Biochemist: The target is YvaF, an uncharacterized helix-turn-helix transcriptional regulator from Bacillus subtilis. The site is a helical surface, and the binder is a nanobody, with each chain numbered sequentially.

Target sequence: MDKRILAETFRLIKQKGFSFTMNDLAAALGTSKRTLYAYYSSKDQLVEAVVEQFIAEMKQIERDIYENESLNVLEKVKQMLISLPQGMELLNMGLLNELKKYHYDAWLTLDAFIKEEWAIVLALLNECKQQKRIRNINPDLFVHMYIGSINQVYDPEYPLKHQFTTGEVLESIVDVLFNGITADEEADAT

Starting nanobody: QVQLVESGGGLVQPGGSLRLSCAASGFTISDSSMTWVRQAPGKGPEWIAVITRSGSTYRTDSTKGRFTISRDNAKNTLYLQMTSLKPEDTALYYCAKINGYYSFEEYRGPGTQVTVSS

Predicted structure:
């Protein structure tokens, strides 16, 4: 029952943001608000539980990539960059602002998690450099460009004219950052 | 001020073991991601192990199964347990604090020398 409650709450957040009501949730589950409050004493507690489950799922994806012995370190870093922003798609900038404004403790938990992900990405990028799979680039500048690209794509003041899925956007950003845009694969000279 | 002081290095034969310590002051070690970095003569720094704030650990392929990063929050100390040491593990080893998520800032100690030689 509690897993069903969390799953349906995720679906409502994606549909309505954090303005969903406990009535909306009860109706979607075919149950009463009284029954929901037996599992979660407040909407805040429910939202905290949803964020914690989301973090646990993202940590599992990250662990699965890290432990996948069929991937080299470069492939691992690329897969993580595609997977981390999928979590941010679920909690886009508008949802993150709502979370911070209305459910601050849940936001603190999510913010701490996002911050620790970059330590892992930086470590993998440094391993890529040591294995000579990437050029001797500045990892901090690379991460800054990656984050900046995502932030610009999702900036509501400057929307793209053409609709892209989040997967298409992330794959394109990763492709351009790792391979460049020239047709000659050996044109990466700087 | 943030300070990191490494110890536990030395000369060891191939196949041997060492435990490195990194004593931290000026911050709480569990509030940051921490890393062990090594630098061999004439080479750039190599990040070899990471422990996150939540306690998740990551290691490079070259040290996987041989090196274990850990911490003791009560002692505010980071550890690197090294086993099955090889001559290519010879390097200056230091710990580092990762500061923030938008920038890579490395607060490091002076390091401890590990030399693997027969």
């Amino acid at each position: 029952m509690d897993k069903r409650i969390l799953a349906e709450t995720f679906r409502l957040i994606k549909q309505k943001g954090f303005s969903f009501t406990m009535n909306d949730l009860a109706a979607a589950l075919g149950t009463s608000k009284r029954t929901l409050y037996a599992y979660y004493s407040s909407k805040d507690q429910l939202v905290e539980a949803v964020v914690e489950q989301f973090i646990a799922e993202m940590k599992q994806i990250e662990r699965d990539i890290y432990e996948n012995e069929s991937l080299n370190v470069l492939e691992k870093v690329k897969q993580m960059l595609i997977s981390l922003p999928q979590g941010m798609e679920l909690l886009n900038m508008g949802l993150l602002n709502e979370l911070k404004k209305y459910h601050y403790d849940a936001w603190l938990t999510l913010d701490a998690f996002i911050k620790e992900e970059w330590a892992i990405v930086l470590a993998l990028l440094n391993e890529c450099k040591q294995q000579k799979r990437i050029r001797n680039i500045n990892p901090d500048l690379f991460v800054h460009m990656y984050i900046g690209s995502i932030n610009q794509v999702y900036d509501p003041e400057y929307p793209l004219k053409h609709q892209f899925t989040t997967g298409e956007v992330l794959e394109s950003i990763v492709d351009v950052l790792f391979n460049g845009i020239t047709a000659d694969e050996e044109a990466d000279a700087t | 001020q943030v300070q990191l002081v490494e110890s536990g290095g030395g000369l060891v034969q191939p196949g041997g073991s060492l435990r490195l310590s990194c004593a931290a002051s000026g911050f709480t070690i569990s509030d940051s991601s921490m890393t062990w970095v090594r630098q061999a003569p004439g080479k750039g720094p190599e990040w070899i192990a990471v422990i996150t704030r939540s306690g998740s650990t990551y290691r490079t392929d070259s040290t996987k199964g041989r090196f274990t990063i850990s911490r003791d929050n009560a002692k505010n100390t980071l550890y690197l347990q090294m086993t099955s040491l090889k001559p290519e593990d010879t390097a200056l080893y230091y710990c580092a604090k990762i500061n923030g998520y938008y920038s890579f800032e490395e607060y490091r100690g002076p390091g401890t020398q590990v030399t693997v030689s027969s």

Structural biologist: All the structures and binding effects here are computed rather than measured.

Biochemist: Binder Val50, in CDR2, only grazes target Ala119 and Ala123. If the binder carried Val50 to Trp, would binding get stronger?

Structural biologist: No, it is predicted to weaken instead. The mutant cannot be placed reliably on the target. Perhaps there is too little room for an indole against those alanines. Val50 stays.

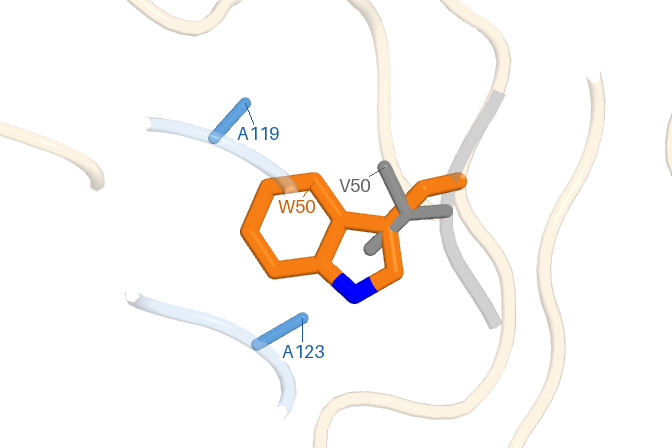
Val50 to Trp near target Ala119 and Ala123, with the old side chain gray, the new one orange and target residues blue. Throughout, dashed lines are the polar contacts of just the one model drawn; the text counts only contacts that most of the models share.

Biochemist: Binder Ile98, in CDR3, rests against target Ala119. Would you expect Ile98 to Val to help engagement?

Structural biologist: No, predicted engagement seems unaffected. Valine still reaches Ala119, and binder Tyr102 gains contact with target Val143. The extra methyl group appears dispensable, but the running best keeps Ile98.

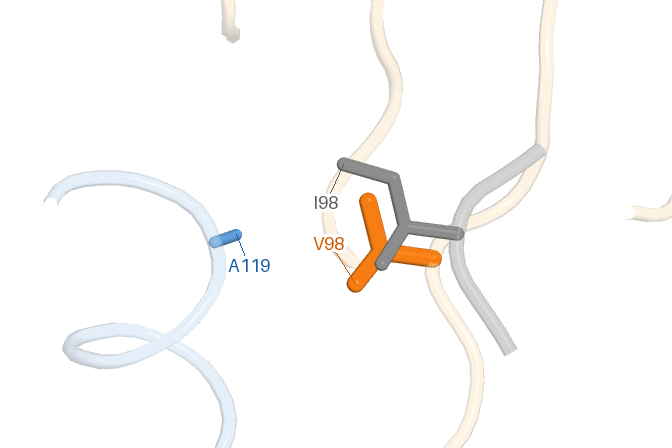
Ile98 to Val beside target Ala119.

Biochemist: Also in CDR3, Tyr101 lies against target Lys115 and Trp118. Is the binder worse after Tyr101 to Trp?

Structural biologist: No, it is modelled to bind about the same. Tryptophan keeps both partners and adds target Ile114 and Ile147, while binder Ser33 gains hydrogen bonds to target Glu116. Either aromatic ring seems to suit this patch, and the added contacts bring no clear benefit. Tyr101 stays.

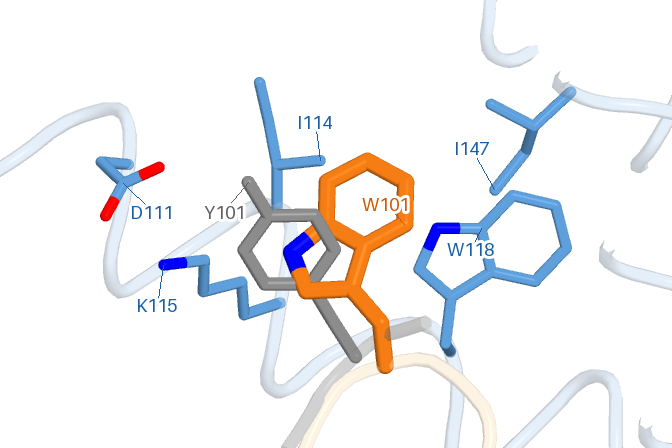
Tyr101 to Trp among target Ile114, Lys115, Trp118 and Ile147.

Biochemist: Binder Ser54, in CDR2, hydrogen-bonds to target Lys59 and Glu116. Does Ser54 to Tyr give better affinity than the running best has?

Structural biologist: No, poorer predicted affinity, and no dependable bound arrangement emerges. Serine holds its hydroxyl close to the backbone, and tyrosine probably cannot fit its own between those charged partners. Ser54 is retained.

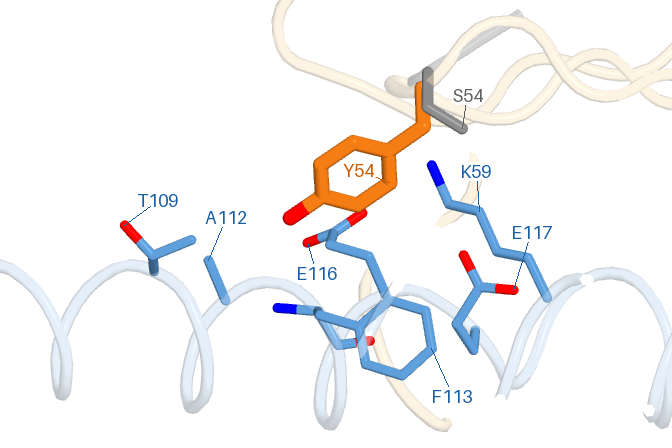
Ser54 to Tyr near target Lys59 and Glu116.

Biochemist: Nearby, binder Thr52 sits against target Glu116 and Ile120. Would Thr52 to Lys strengthen binding?

Structural biologist: No, the prediction is weaker binding. The mutant's placement is too uncertain to assign contacts. Despite the nearby glutamate, a long, charged side chain may be hard to accommodate beside the hydrophobic Ile120. Thr52 stays.

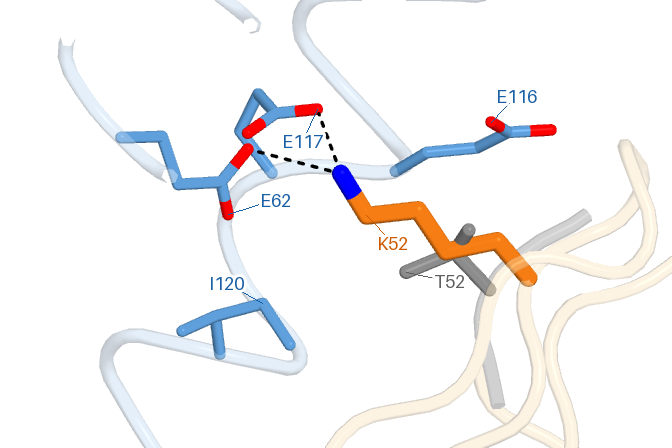
Thr52 to Lys near target Glu62, Glu116, Glu117 and Ile120.

Biochemist: Binder Phe104, in CDR3, leans on target Leu122. Would you expect Phe104 to Gly to help?

Structural biologist: Yes, it is predicted to help, and this mutant becomes the running best. Glycine makes no persistent target contact, but binder Ser103 gains a backbone hydrogen bond to target Asp140. Less bulk or more backbone freedom may let the loop settle better.

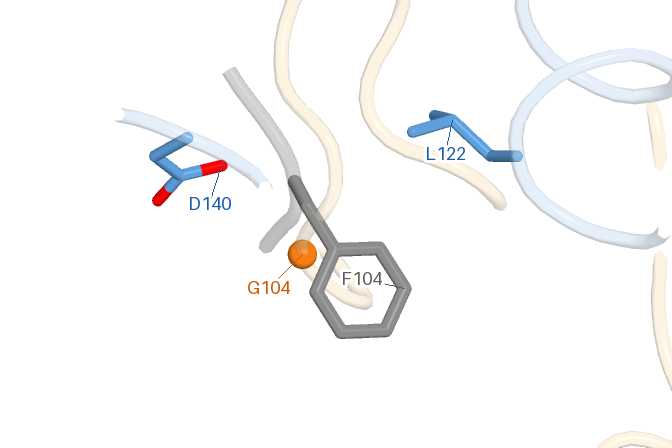
Phe104 to Gly with target Leu122 and Asp140.

Biochemist: Binder Ser103 now hydrogen-bonds to target Asp140 through both backbone and side chain. Is the binder worse after Ser103 to Gly?

Structural biologist: Yes, probably, though the prediction leaves some doubt. Glycine only brushes target Leu122, Pro139, Asp140 and Val143. Binder Tyr58 gains packing and a hydrogen bond with target Arg63, but that may not repay losing the bonds to Asp140. Ser103 stays.

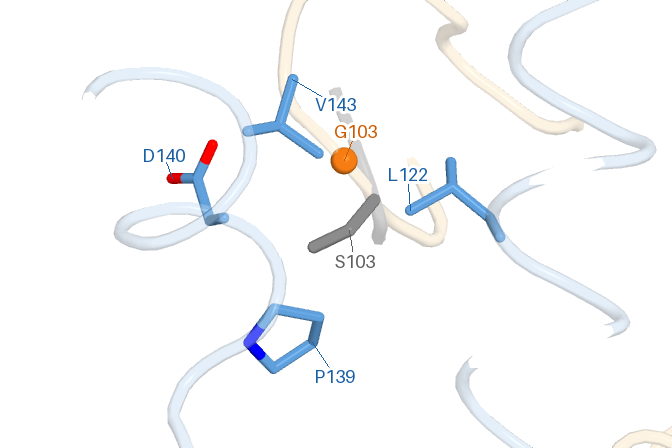
Ser103 to Gly near target Leu122, Pro139, Asp140 and Val143.

Biochemist: In CDR2, Tyr58 hydrogen-bonds to target Glu62 and touches target Tyr66 and Ile120. Does Tyr58 to Val give better affinity?

Structural biologist: No, computed affinity is about equal. Valine loses the hydrogen bond, keeps both packing partners and adds target Ala123. Binder Trp47 gains a backbone hydrogen bond to target Gln130, while other contacts go, including binder Arg59's bond to target Tyr66. Gains and losses may cancel, and Tyr58 remains.

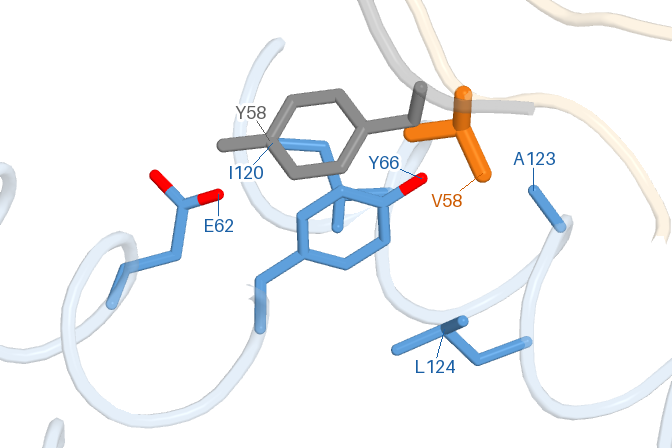
Tyr58 to Val among target Glu62, Tyr66, Ile120 and Ala123.

Biochemist: Binder Tyr102, in CDR3, rests on target His144. With Tyr102 to Asn, would binding get stronger?

Structural biologist: No, it is expected to stay about the same. Asparagine hydrogen-bonds to His144, so a polar contact apparently can replace the ring's packing. Target Glu116 trades its contact with binder Thr52 for bonds to binder Ser33, and binder Arg53 leaves target Ala112. The substitution is not carried forward.

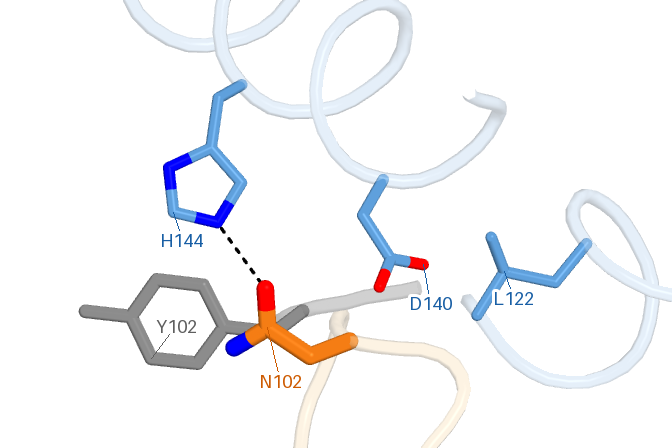
Tyr102 to Asn near target Leu122, Asp140 and His144.

Biochemist: In the running best, Ser33 of CDR1 scarcely reaches target Glu116 and Ala119. Would you expect Ser33 to Asn to help engagement?

Structural biologist: Yes, the prediction says it should, and Asn33 joins the running best. It now fits against both residues. Binder Ser54 gains a backbone hydrogen bond to Glu116, while binder Thr52 loses its hydrogen bond there. The slightly longer polar side chain plausibly fills a gap.

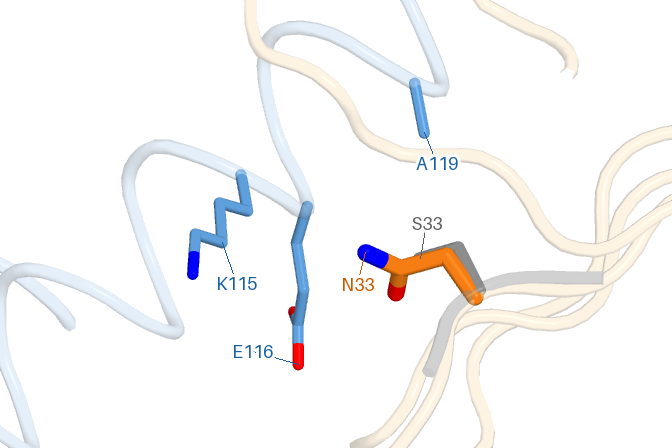
Ser33 to Asn beside target Lys115, Glu116 and Ala119.

Biochemist: Binder Thr52 still touches target Glu116 and Ile120. Is the binder worse after Thr52 to Leu?

Structural biologist: No, predicted binding is about the same. Leucine keeps both contacts, and CDR3 gains others with target Asp111, Asp140 and His144. The hydroxyl therefore seems unnecessary in this design, which suggests that lysine's trouble is its charge or reach. Thr52 is kept.

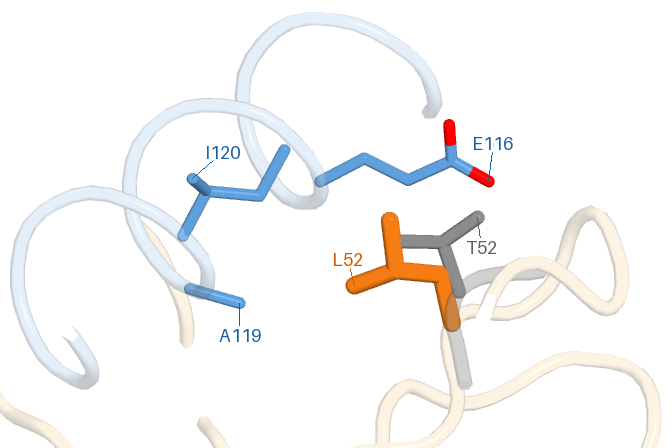
Thr52 to Leu beside target Glu116, Ala119 and Ile120.

Biochemist: Binder Tyr58 now rests only on target Tyr66. Does Tyr58 to Met give better affinity than the running best has?

Structural biologist: No, about equal predicted affinity. Methionine spreads across target Tyr66, Ile120 and Leu124. Elsewhere, hydrogen bonds shift, binder Asn33 loses contact with target Glu116, and binder Lys64 approaches the like-charged target Lys76. As with valine, this patch seems to accept another hydrophobic shape without rewarding it. Tyr58 stays.

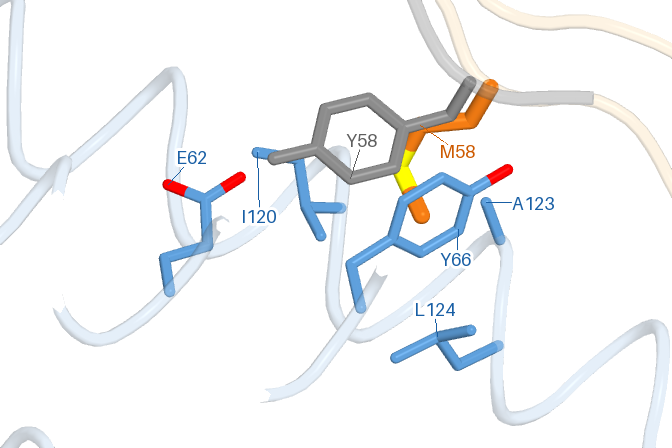
Tyr58 to Met among target Tyr66, Ile120 and Leu124.

Biochemist: Binder Arg59, in CDR2, hydrogen-bonds through its backbone to target Tyr66. If the binder carried Arg59 to Tyr, would binding get stronger?

Structural biologist: Yes, it is predicted to strengthen, making this mutant the running best. Tyrosine keeps the same backbone bond and adds nothing, so the contacts do not explain the gain.

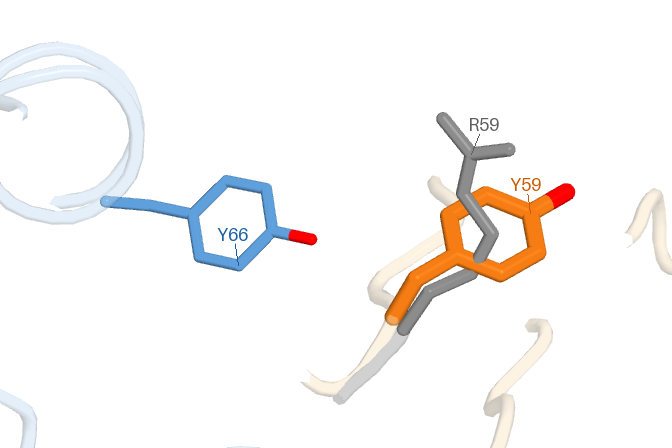
Arg59 to Tyr beside target Tyr66.

Biochemist: With binder Tyr59 holding that backbone bond to target Tyr66, would you expect Tyr59 to Val to help?

Structural biologist: No, modelled engagement seems unaffected, so Tyr59 stays. The backbone bond persists. Binder Tyr58 and Tyr102 gain hydrogen bonds to target Glu62 and His144, respectively, and binder Tyr101 loses target Ile114. Since valine does about as well, the earlier gain may owe more to removing arginine than to adding a ring.

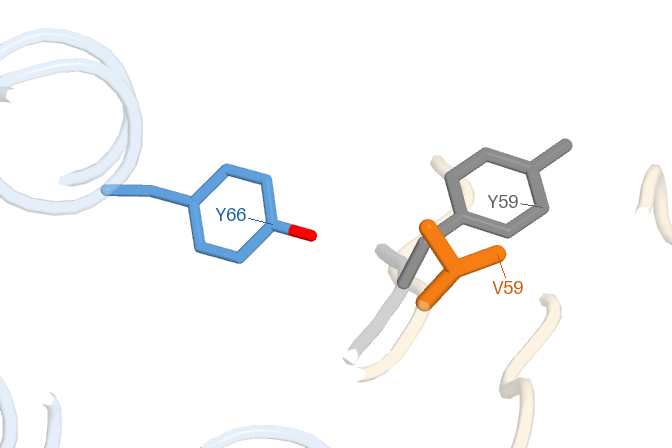
Tyr59 to Val beside target Tyr66.

Biochemist: Which design is best overall?

Structural biologist: The one combining Ser33 to Asn, Arg59 to Tyr and Phe104 to Gly. It is predicted to bind far better than the starting nanobody, with moderate confidence in its interface.

Final sequence: QVQLVESGGGLVQPGGSLRLSCAASGFTISDSNMTWVRQAPGKGPEWIAVITRSGSTYYTDSTKGRFTISRDNAKNTLYLQMTSLKPEDTALYYCAKINGYYSGEEYRGPGTQVTVSS

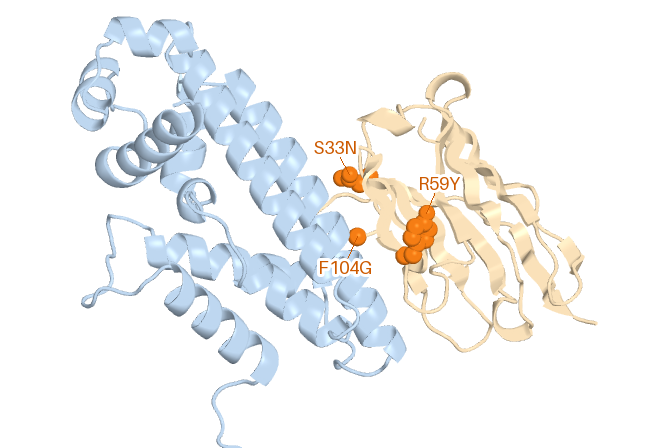
The whole final complex, with the target pale blue, the binder pale orange and side chains that differ from the start as orange spheres.

Biochemist: So what does this target want from a binder?

Structural biologist: The predictions favor compact polar side chains around target Glu116: asparagine at binder position 33 and serine at 54, alongside a salt bridge from binder Arg53. Hydrophobic contacts allow more choice. Binder position 98 takes isoleucine or valine against target Ala119, 58 takes tyrosine, valine or methionine against target Tyr66, and 101 takes tyrosine or tryptophan against target Trp118. Threonine or leucine serves at 52. The binder's framework also contributes, though no substitution tests it, notably Trp47 against target Leu122, Ala123 and Asn126.

The predictions also favor glycine at binder position 104, probably serine at 103, and tyrosine or valine over arginine at 59, where the backbone makes the contact. They argue against tryptophan at 50, lysine at 52 and tyrosine at 54, where extra bulk or charge seems hard to accommodate.